# Fitting a helical minibinder to a DUF1330 protein

The target is a DUF1330 domain-containing protein from an Opitutaceae bacterium.

Target sequence: MITALLPRELSRGGSTVSTWNMASYIILNYSVEDQAAFAAYQKEARDYVLSGVLDFLVYEPKTEVLEGENVGHQTVVFRFESAEKARSFYQSKEYQRVLPMRLRSTSKHFAILVSDRVI

Starting binder: QSKAIEIMAEIFFSTLEYINEYVFENDGDPDDEEYKELMRLAILAYNLLKKLLKEDKEKKKAKKQ

Computed backbone of the complex, before any changes:
Amino acid sequence: MITALLPRELSRGGSTVSTWNMASYIILNYSVEDQAAFAAYQKEARDYVLSGVLDFLVYEPKTEVLEGENVGHQTVVFRFESAEKARSFYQSKEYQRVLPMRLRSTSKHFAILVSDRVI
Amino acid sequence: QSKAIEIMAEIFFSTLEYINEYVFENDGDPDDEEYKELMRLAILAYNLLKKLLKEDKEKKKAKKQ
């Protein structure tokens, strides 16, 4: 019988990591142009935080630009349990109703969806 | 629906609104000490809010705790 030479690495790396971490993130970047209109958007978004739909991983009002052009000053990262939940939030009827409030009060927007990949 | 949850939510969202207004009006240096303290308050309030929301959910599952 051959005893495993690296049992902790094989046990931990193979079984725990590969099936457990499937988190996904929505990354928003924009510049706030109309603060009062943006505050109104945030008031509408409050219930998403209280219900647990949104989990702020990052809230950065003064983004440091390391490279690139037309980057907004505010960056927000929301963490989700899966890409499907992230898409469901963004595409939901309720969020799509308030999204114009964010877009009209901001400029230089982008929104991207990224996922943790188990290696 | 805890009163602590409502208070922490109010602190968090009010602090965020104040931070946004501060940044907008001051074109602030990210090393600004008032900005840093406001961000620390927001982060603390948010982490406490998350903890309270998780505890409230667990209490509802345990039924009357």

The 65-residue binder meets the target with two helices and their connecting loop. The first helix lies along target Phe38, Arg46 and Val49 and reaches Phe56 and Tyr59; the second touches target Leu50, Asp55, Phe56 and Pro61.

All structures and changes in binding here are computed, not measured. Each trial mutates the best design so far, called the parent sequence.

## Trial 1: E10D

Binder Glu10 forms a salt bridge with target Arg46. With E10D, would the binder be predicted to hold on more firmly?

Yes, more firmly, and E10D is kept. Asp10 preserves the bridge, while binder Phe13 gains target Ala45 and Phe56, and binder Leu16 gains target Gln42. The shorter acid may let the helix settle closer.

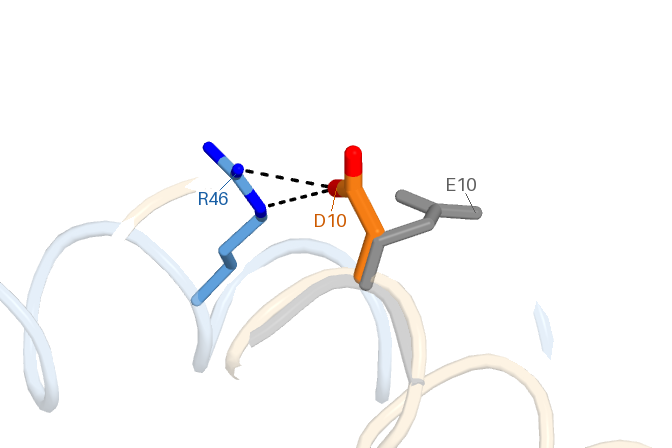
E10D beside target Arg46, with the old side chain gray, the new one orange and target residues blue. In every panel, a dashed line is a polar contact in that particular model; the discussion ignores those that don't recur across predictions.

## Trial 2: I5K/E6Y/E21D/Y46K

Binder Ile5 grazes target Leu50, Glu6 has a backbone hydrogen bond with target Arg46, and Glu21 touches target Gln35. Binder Tyr46 hydrogen-bonds to target Asp55 and the backbone of Phe56, also resting against Phe56. What is the computed verdict on I5K/E6Y/E21D/Y46K?

Strongly detrimental. Binder Lys46 keeps the contacts with target Phe56 but loses the Asp55 bond. The missing aromatic ring may matter, though the other mutations could share the blame.

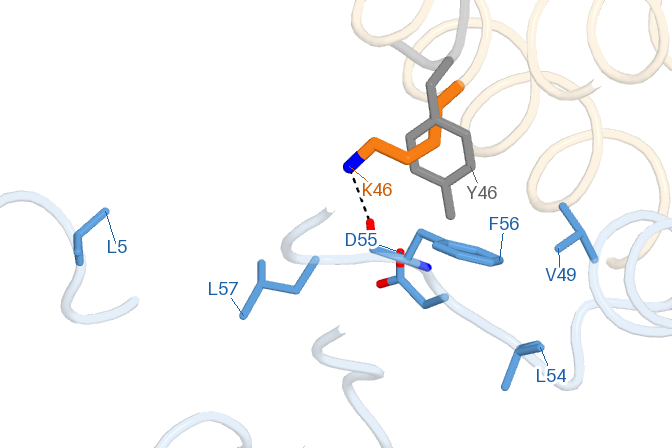
Y46K near target Asp55 and Phe56.

## Trial 3: E17Q/V23F

Binder Glu17 touches target Ala39 and pairs with Lys43; binder Val23 touches target Lys62. Suppose E17Q/V23F were present. Would predicted binding be poorer?

Yes, poorer. Binder Phe23 adds target Pro61, but neutral Gln17 gives up the salt bridge, a plausible cost.

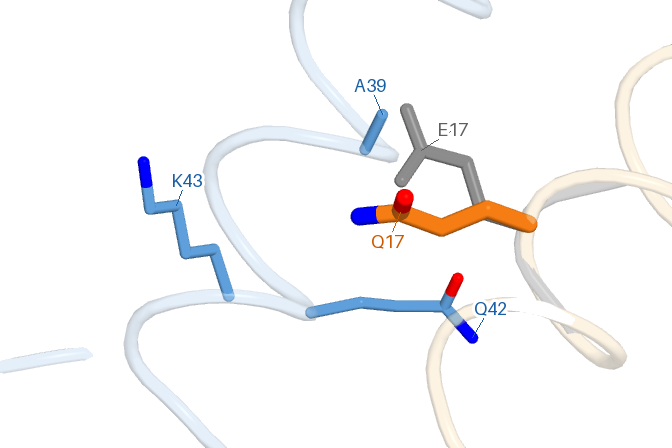
E17Q with target Ala39, Gln42 and Lys43.

## Trial 4: L16K/E17Q

Binder Leu16 lies against target Gln42 and Tyr59, while Glu17 bridges to target Lys43. Would L16K/E17Q tighten the modelled grip?

No, it loosens greatly. Binder Lys16 keeps the same neighbours, and the bridge again disappears. The drop exceeds that in trial 3, which shares E17Q, hinting that a charge suits position 16 badly.

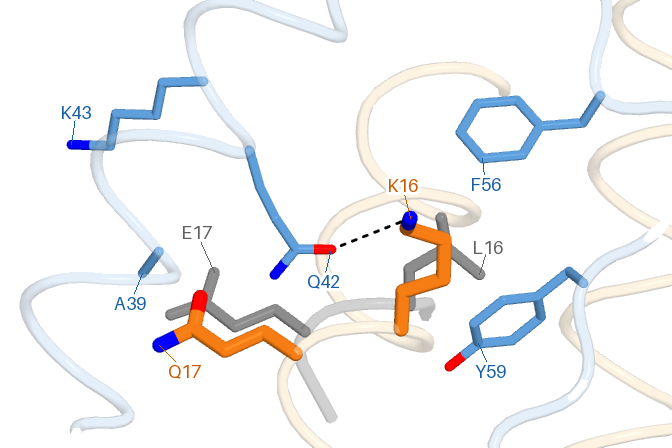
L16K/E17Q near target Gln42, Lys43 and Tyr59.

## Trial 5: E6D

Binder Glu6 has a backbone hydrogen bond with target Arg46. What is the predicted verdict on E6D?

Detrimental. Asp6 only grazes that arginine, and the contacts that binder Phe13 and Leu16 gained in trial 1 vanish. A subtle shift of the helix may be responsible.

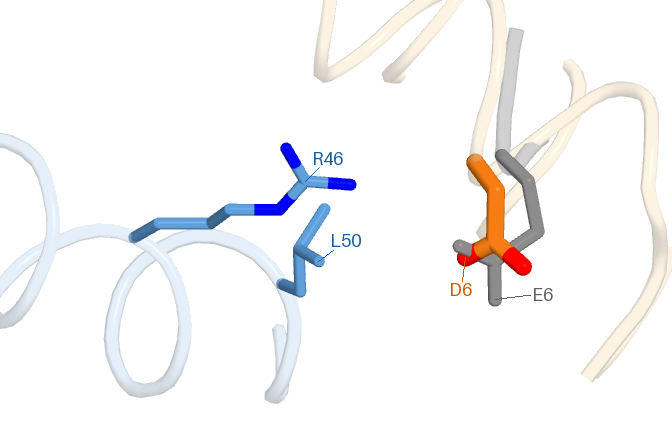
E6D beside target Arg46 and Leu50.

## Trial 6: Q1L/E6Q/L16K/E21R

Binder Gln1 brushes target Leu50, while binder Glu6, Leu16 and Glu21 meet target Arg46, Gln42 with Tyr59, and Gln35, respectively. Suppose Q1L/E6Q/L16K/E21R were present. Would expected binding suffer?

Yes, greatly. Binder Gln6 loses the hydrogen bond, and Lys16 leaves target Gln42, although it makes a backbone hydrogen bond with Tyr59. Lysine replacing a hydrophobic residue is again a suspect.

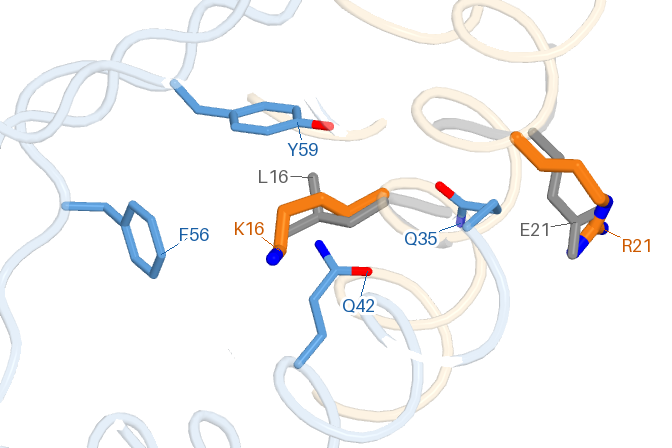
L16K and E21R near target Gln35, Gln42 and Tyr59.

## Trial 7: G28T/K50Y

Gly28 in the binder's loop brushes target Lys62, and Lys50 in its second helix pairs with target Asp55. Would G28T/K50Y give a firmer predicted hold?

No, a far weaker one. Binder Tyr50 spreads over target Val53, Leu54 and Asp55 but cannot form a salt bridge. That loss may count, as may restricting the loop with threonine.

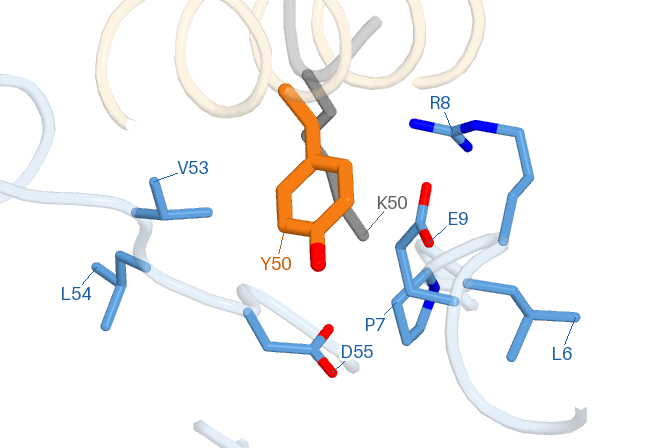
K50Y against target Val53, Leu54 and Asp55.

## Trial 8: E6Q/E21D/D29L/I43A

Binder Glu6 and Asp29 have backbone hydrogen bonds with target Arg46 and Lys62, respectively. Binder Glu21 touches target Gln35, and Ile43 has no lasting partner. What is the modelled verdict on E6Q/E21D/D29L/I43A?

Detrimental. Binder Asp21 hydrogen-bonds to target Gln35 and Leu29 leans on target Lys62, but both backbone bonds go. Binder Phe13 and Leu16 also lose contacts, perhaps outweighing the gains.

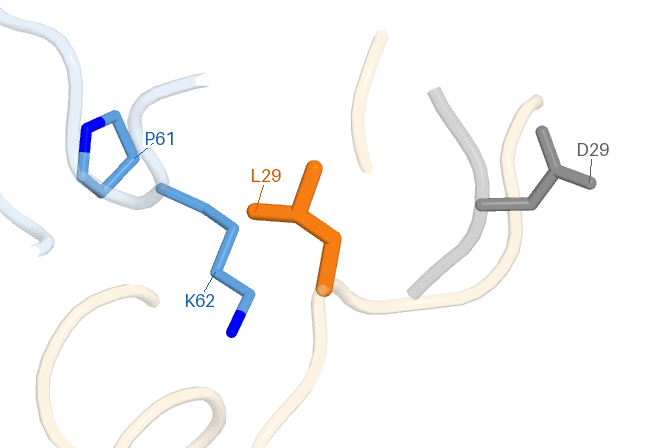
D29L beside target Pro61 and Lys62.

## Trial 9: D10E/F12H/F13M/K57H

Binder Asp10 pairs with target Arg46, Phe12 meets target Phe56, and Phe13 covers target Ala45, Arg46, Val49 and Phe56. Binder Lys57 makes no consistent contact. With D10E/F12H/F13M/K57H present, would predicted binding be poorer?

Yes, far poorer. The complex cannot be modelled reliably, so new contacts are unknown. Removing both phenylalanines plausibly undermines the hydrophobic centre of the interface.

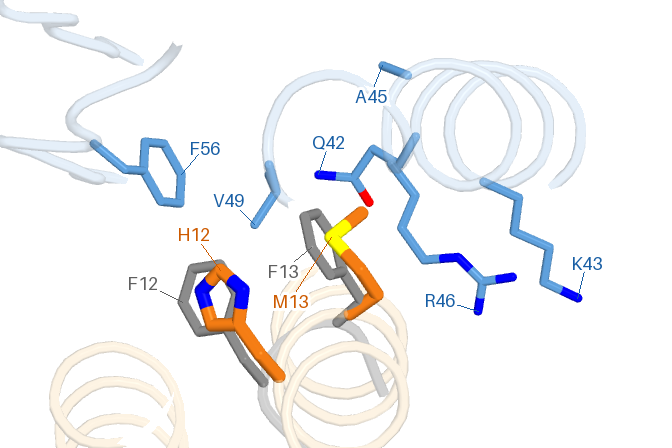
F13M and F12H near target Arg46, Val49 and Phe56, in an uncertain pose.

## Trial 10: G28P/P30D

Binder loop residues Gly28 and Pro30 both skim target Lys62. Would G28P/P30D make the computed hold firmer?

Yes, firmer, and both mutations join the parent sequence. Binder Pro28 takes over from Asp29 in making a backbone hydrogen bond with target Lys62, and binder Asp27 gains a salt bridge to it. Binder Asp30 has no stable target contact. Moving the proline may set the loop in a more suitable shape.

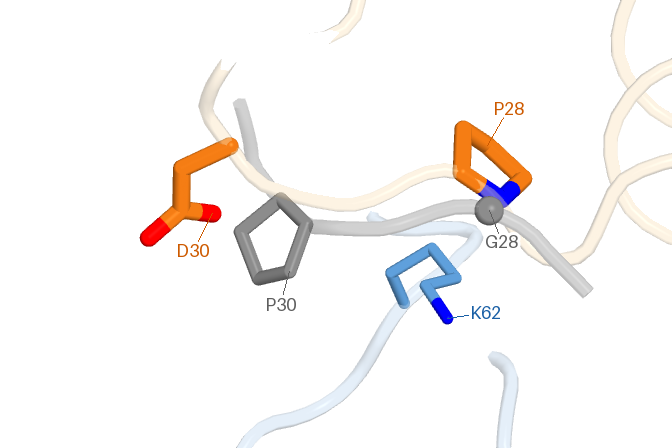
G28P/P30D beside target Lys62.

## Trial 11: E6K/L16Q

Binder Glu6 now only grazes target Arg46; binder Leu16 still meets target Gln42 and Tyr59. What is the predicted verdict on E6K/L16Q?

Strongly detrimental. Binder Gln16 loses target Gln42, and Lys6 brings a positive charge near target Arg46. Together with the L16K trials, this suggests that position 16 prefers a nonpolar side chain.

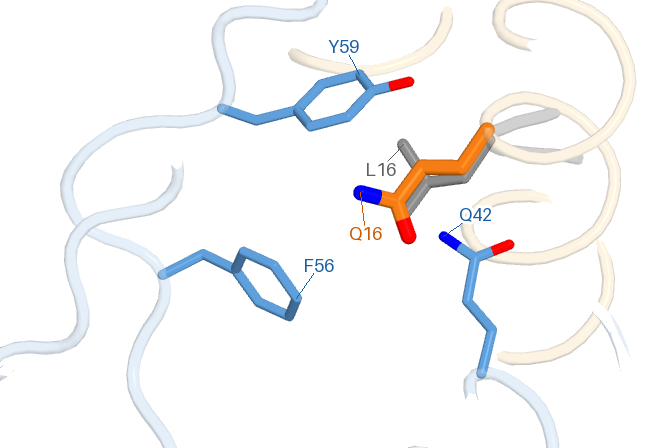
L16Q among target Gln42, Phe56 and Tyr59.

## Trial 12: E6L/F24A/Y35F/I43A

Binder Glu6 skims target Arg46, Phe24 touches target Gln35, Tyr35 touches target Pro61, and Ile43 has no regular partner. Suppose E6L/F24A/Y35F/I43A were present. Would modelled binding be poorer?

No, better, and the whole set carries forward. Binder Phe35 meets target Pro61 and Lys62, Ala24 keeps target Gln35, and Leu6 brushes target Arg46 and Leu50. Binder Ala9 gains target Leu50, and Val23 gains target Pro61. Snugger nonpolar packing may explain this, but no single mutation can be credited.

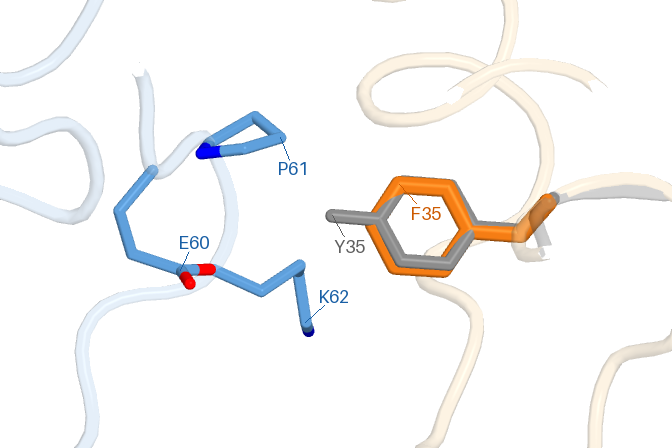
Y35F near target Glu60, Pro61 and Lys62.

## Trial 13: D10G/E17F/N20H/Y46A

Binder Asp10 and Glu17 bridge to target Arg46 and Lys43. Binder Asn20 hydrogen-bonds to target Tyr59, and Tyr46 to target Asp55 and Phe56. Would D10G/E17F/N20H/Y46A strengthen the predicted grip?

No, it weakens sharply. Both bridges disappear and binder Ala46 loses steady touch with the target. New hydrogen bonds from binder His20 to target Gln42 and Gln74 apparently cannot compensate.

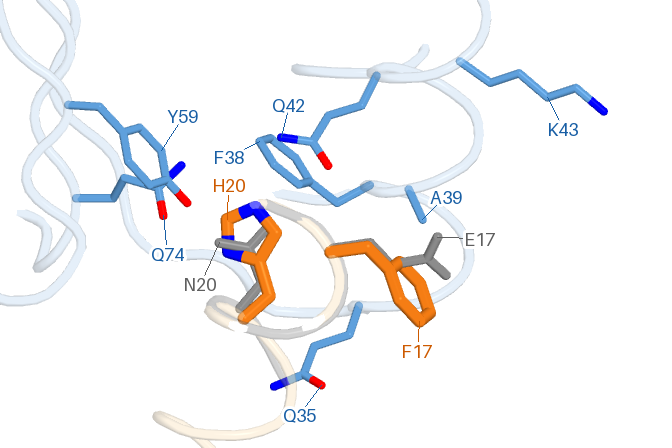
N20H and E17F near target Ala39, Gln42, Tyr59 and Gln74.

## Trial 14: F13Y/E21L/M39F/A43P

Binder Phe13 covers target Ala45, Arg46, Val49 and Phe56. Binder Glu21 skims target Gln35, Met39 touches target Pro61, and Ala43 has no settled contact. What is the computed verdict on F13Y/E21L/M39F/A43P?

Strongly detrimental. Binder Tyr13 gains target Gln42 but loses Ala45 and Phe56. Its hydroxyl may fit this largely nonpolar patch poorly, and Pro43 could distort the binder's second helix.

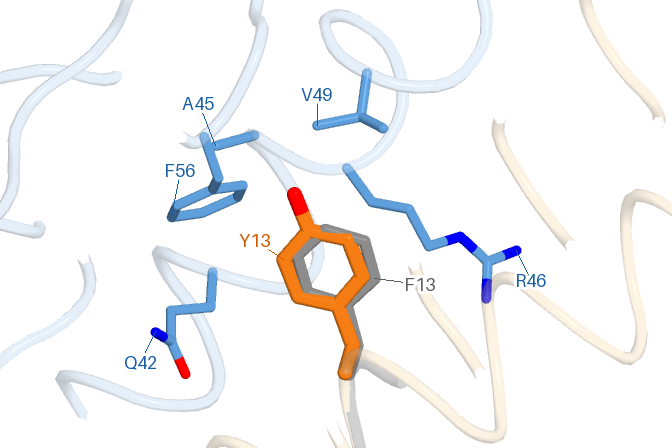
F13Y among target Gln42, Ala45, Arg46, Val49 and Phe56.

## Trial 15: N20L

Binder Asn20 hydrogen-bonds to target Tyr59. Suppose N20L were present. Would expected binding decline?

Yes, it declines. Leu20 touches target Val32 and Phe38 and makes a backbone hydrogen bond with Gln35, but the Tyr59 bond is gone. That specific polar pairing seems worth more than the added packing.

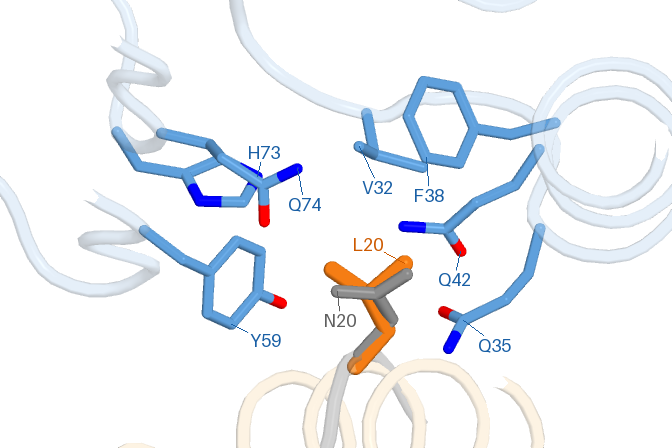
N20L near target Val32, Gln35, Phe38 and Tyr59.

## Trial 16: D27A

Binder Asp27 forms a salt bridge with target Lys62. With D27A, would the predicted hold be firmer?

No, about as firm as before, and the parent sequence stays. Ala27 makes no lasting contact, so the bridge seems to contribute little, perhaps because water competes for it.

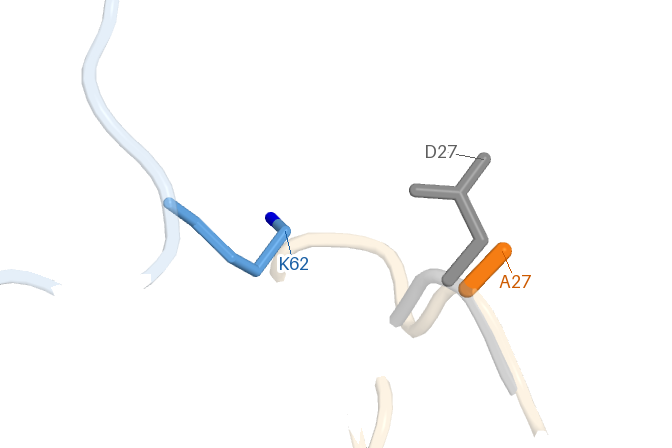
D27A beside target Lys62.

## Trial 17: L6K/I19D/E21F/A24L

Binder Leu6 brushes target Arg46 and Leu50, and Ile19 rests on target Pro61. Binder Glu21 grazes target Gln35, which Ala24 also touches. What is the modelled verdict on L6K/I19D/E21F/A24L?

Strongly detrimental. Binder Leu24 adds target Val32, but Asp19 abandons target Pro61 and Lys6 leaves target Leu50. Putting charges in place of nonpolar side chains is a likely cause.

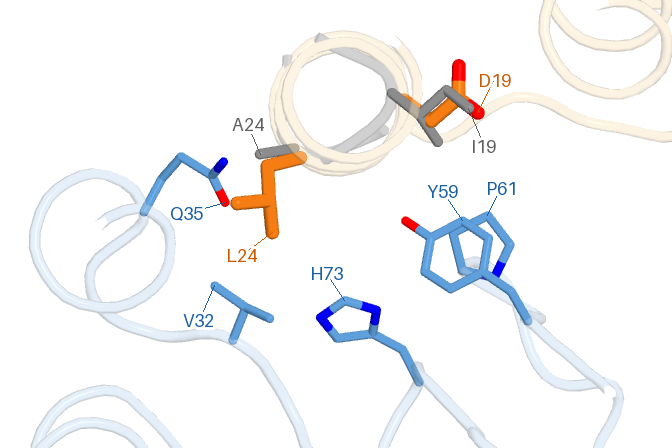
A24L and I19D near target Val32, Gln35, Tyr59 and Pro61.

## What does this target want from a binder?

The best design comes from trial 12 and carries E6L/E10D/F24A/G28P/P30D/Y35F/I43A. It is predicted to bind far better than the start, with a confidently modelled interface.

Final binder: QSKAILIMADIFFSTLEYINEYVAENDPDDDDEEFKELMRLAALAYNLLKKLLKEDKEKKKAKKQ

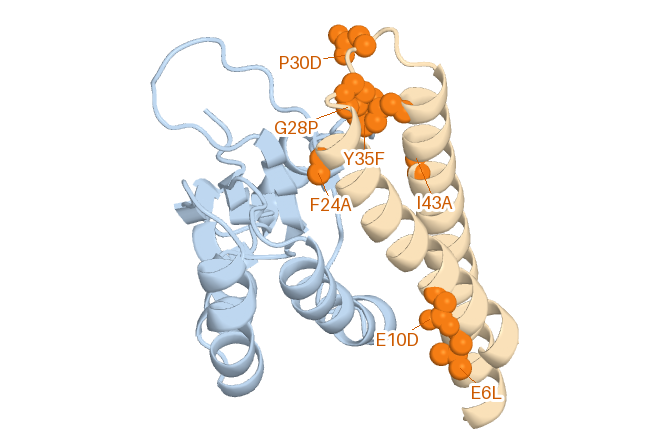
The whole final complex, with the target pale blue, the binder pale orange and the changed side chains as orange spheres.

The predictions favor a hydrophobic centre: binder Phe12 and Phe13 against target Phe56, Phe13 also over target Ala45 and Val49, and Leu16 against target Tyr59. Nonpolar binder residues at 19, 23, 35 and 39 surround target Pro61, and proline at 28 suits the loop when paired with Asp30.

Around this centre, they favor matched polar partners: a short acid at binder position 10 for target Arg46, glutamate at 17 for target Lys43, asparagine at 20 for target Tyr59, and Tyr46 and Lys50 for target Asp55. The acid at binder position 27 appears dispensable.

They disfavor polar or charged side chains at binder positions 16 and 19, lysine at 6, replacing the aromatics at 12, 13 and 46, and trading the polar pairings at 17, 20 or 50 for bulk. Most of these warnings rest on combined mutations; the single changes give the clearest evidence, favoring aspartate over glutamate at 10, glutamate over aspartate at 6, and asparagine over leucine at 20.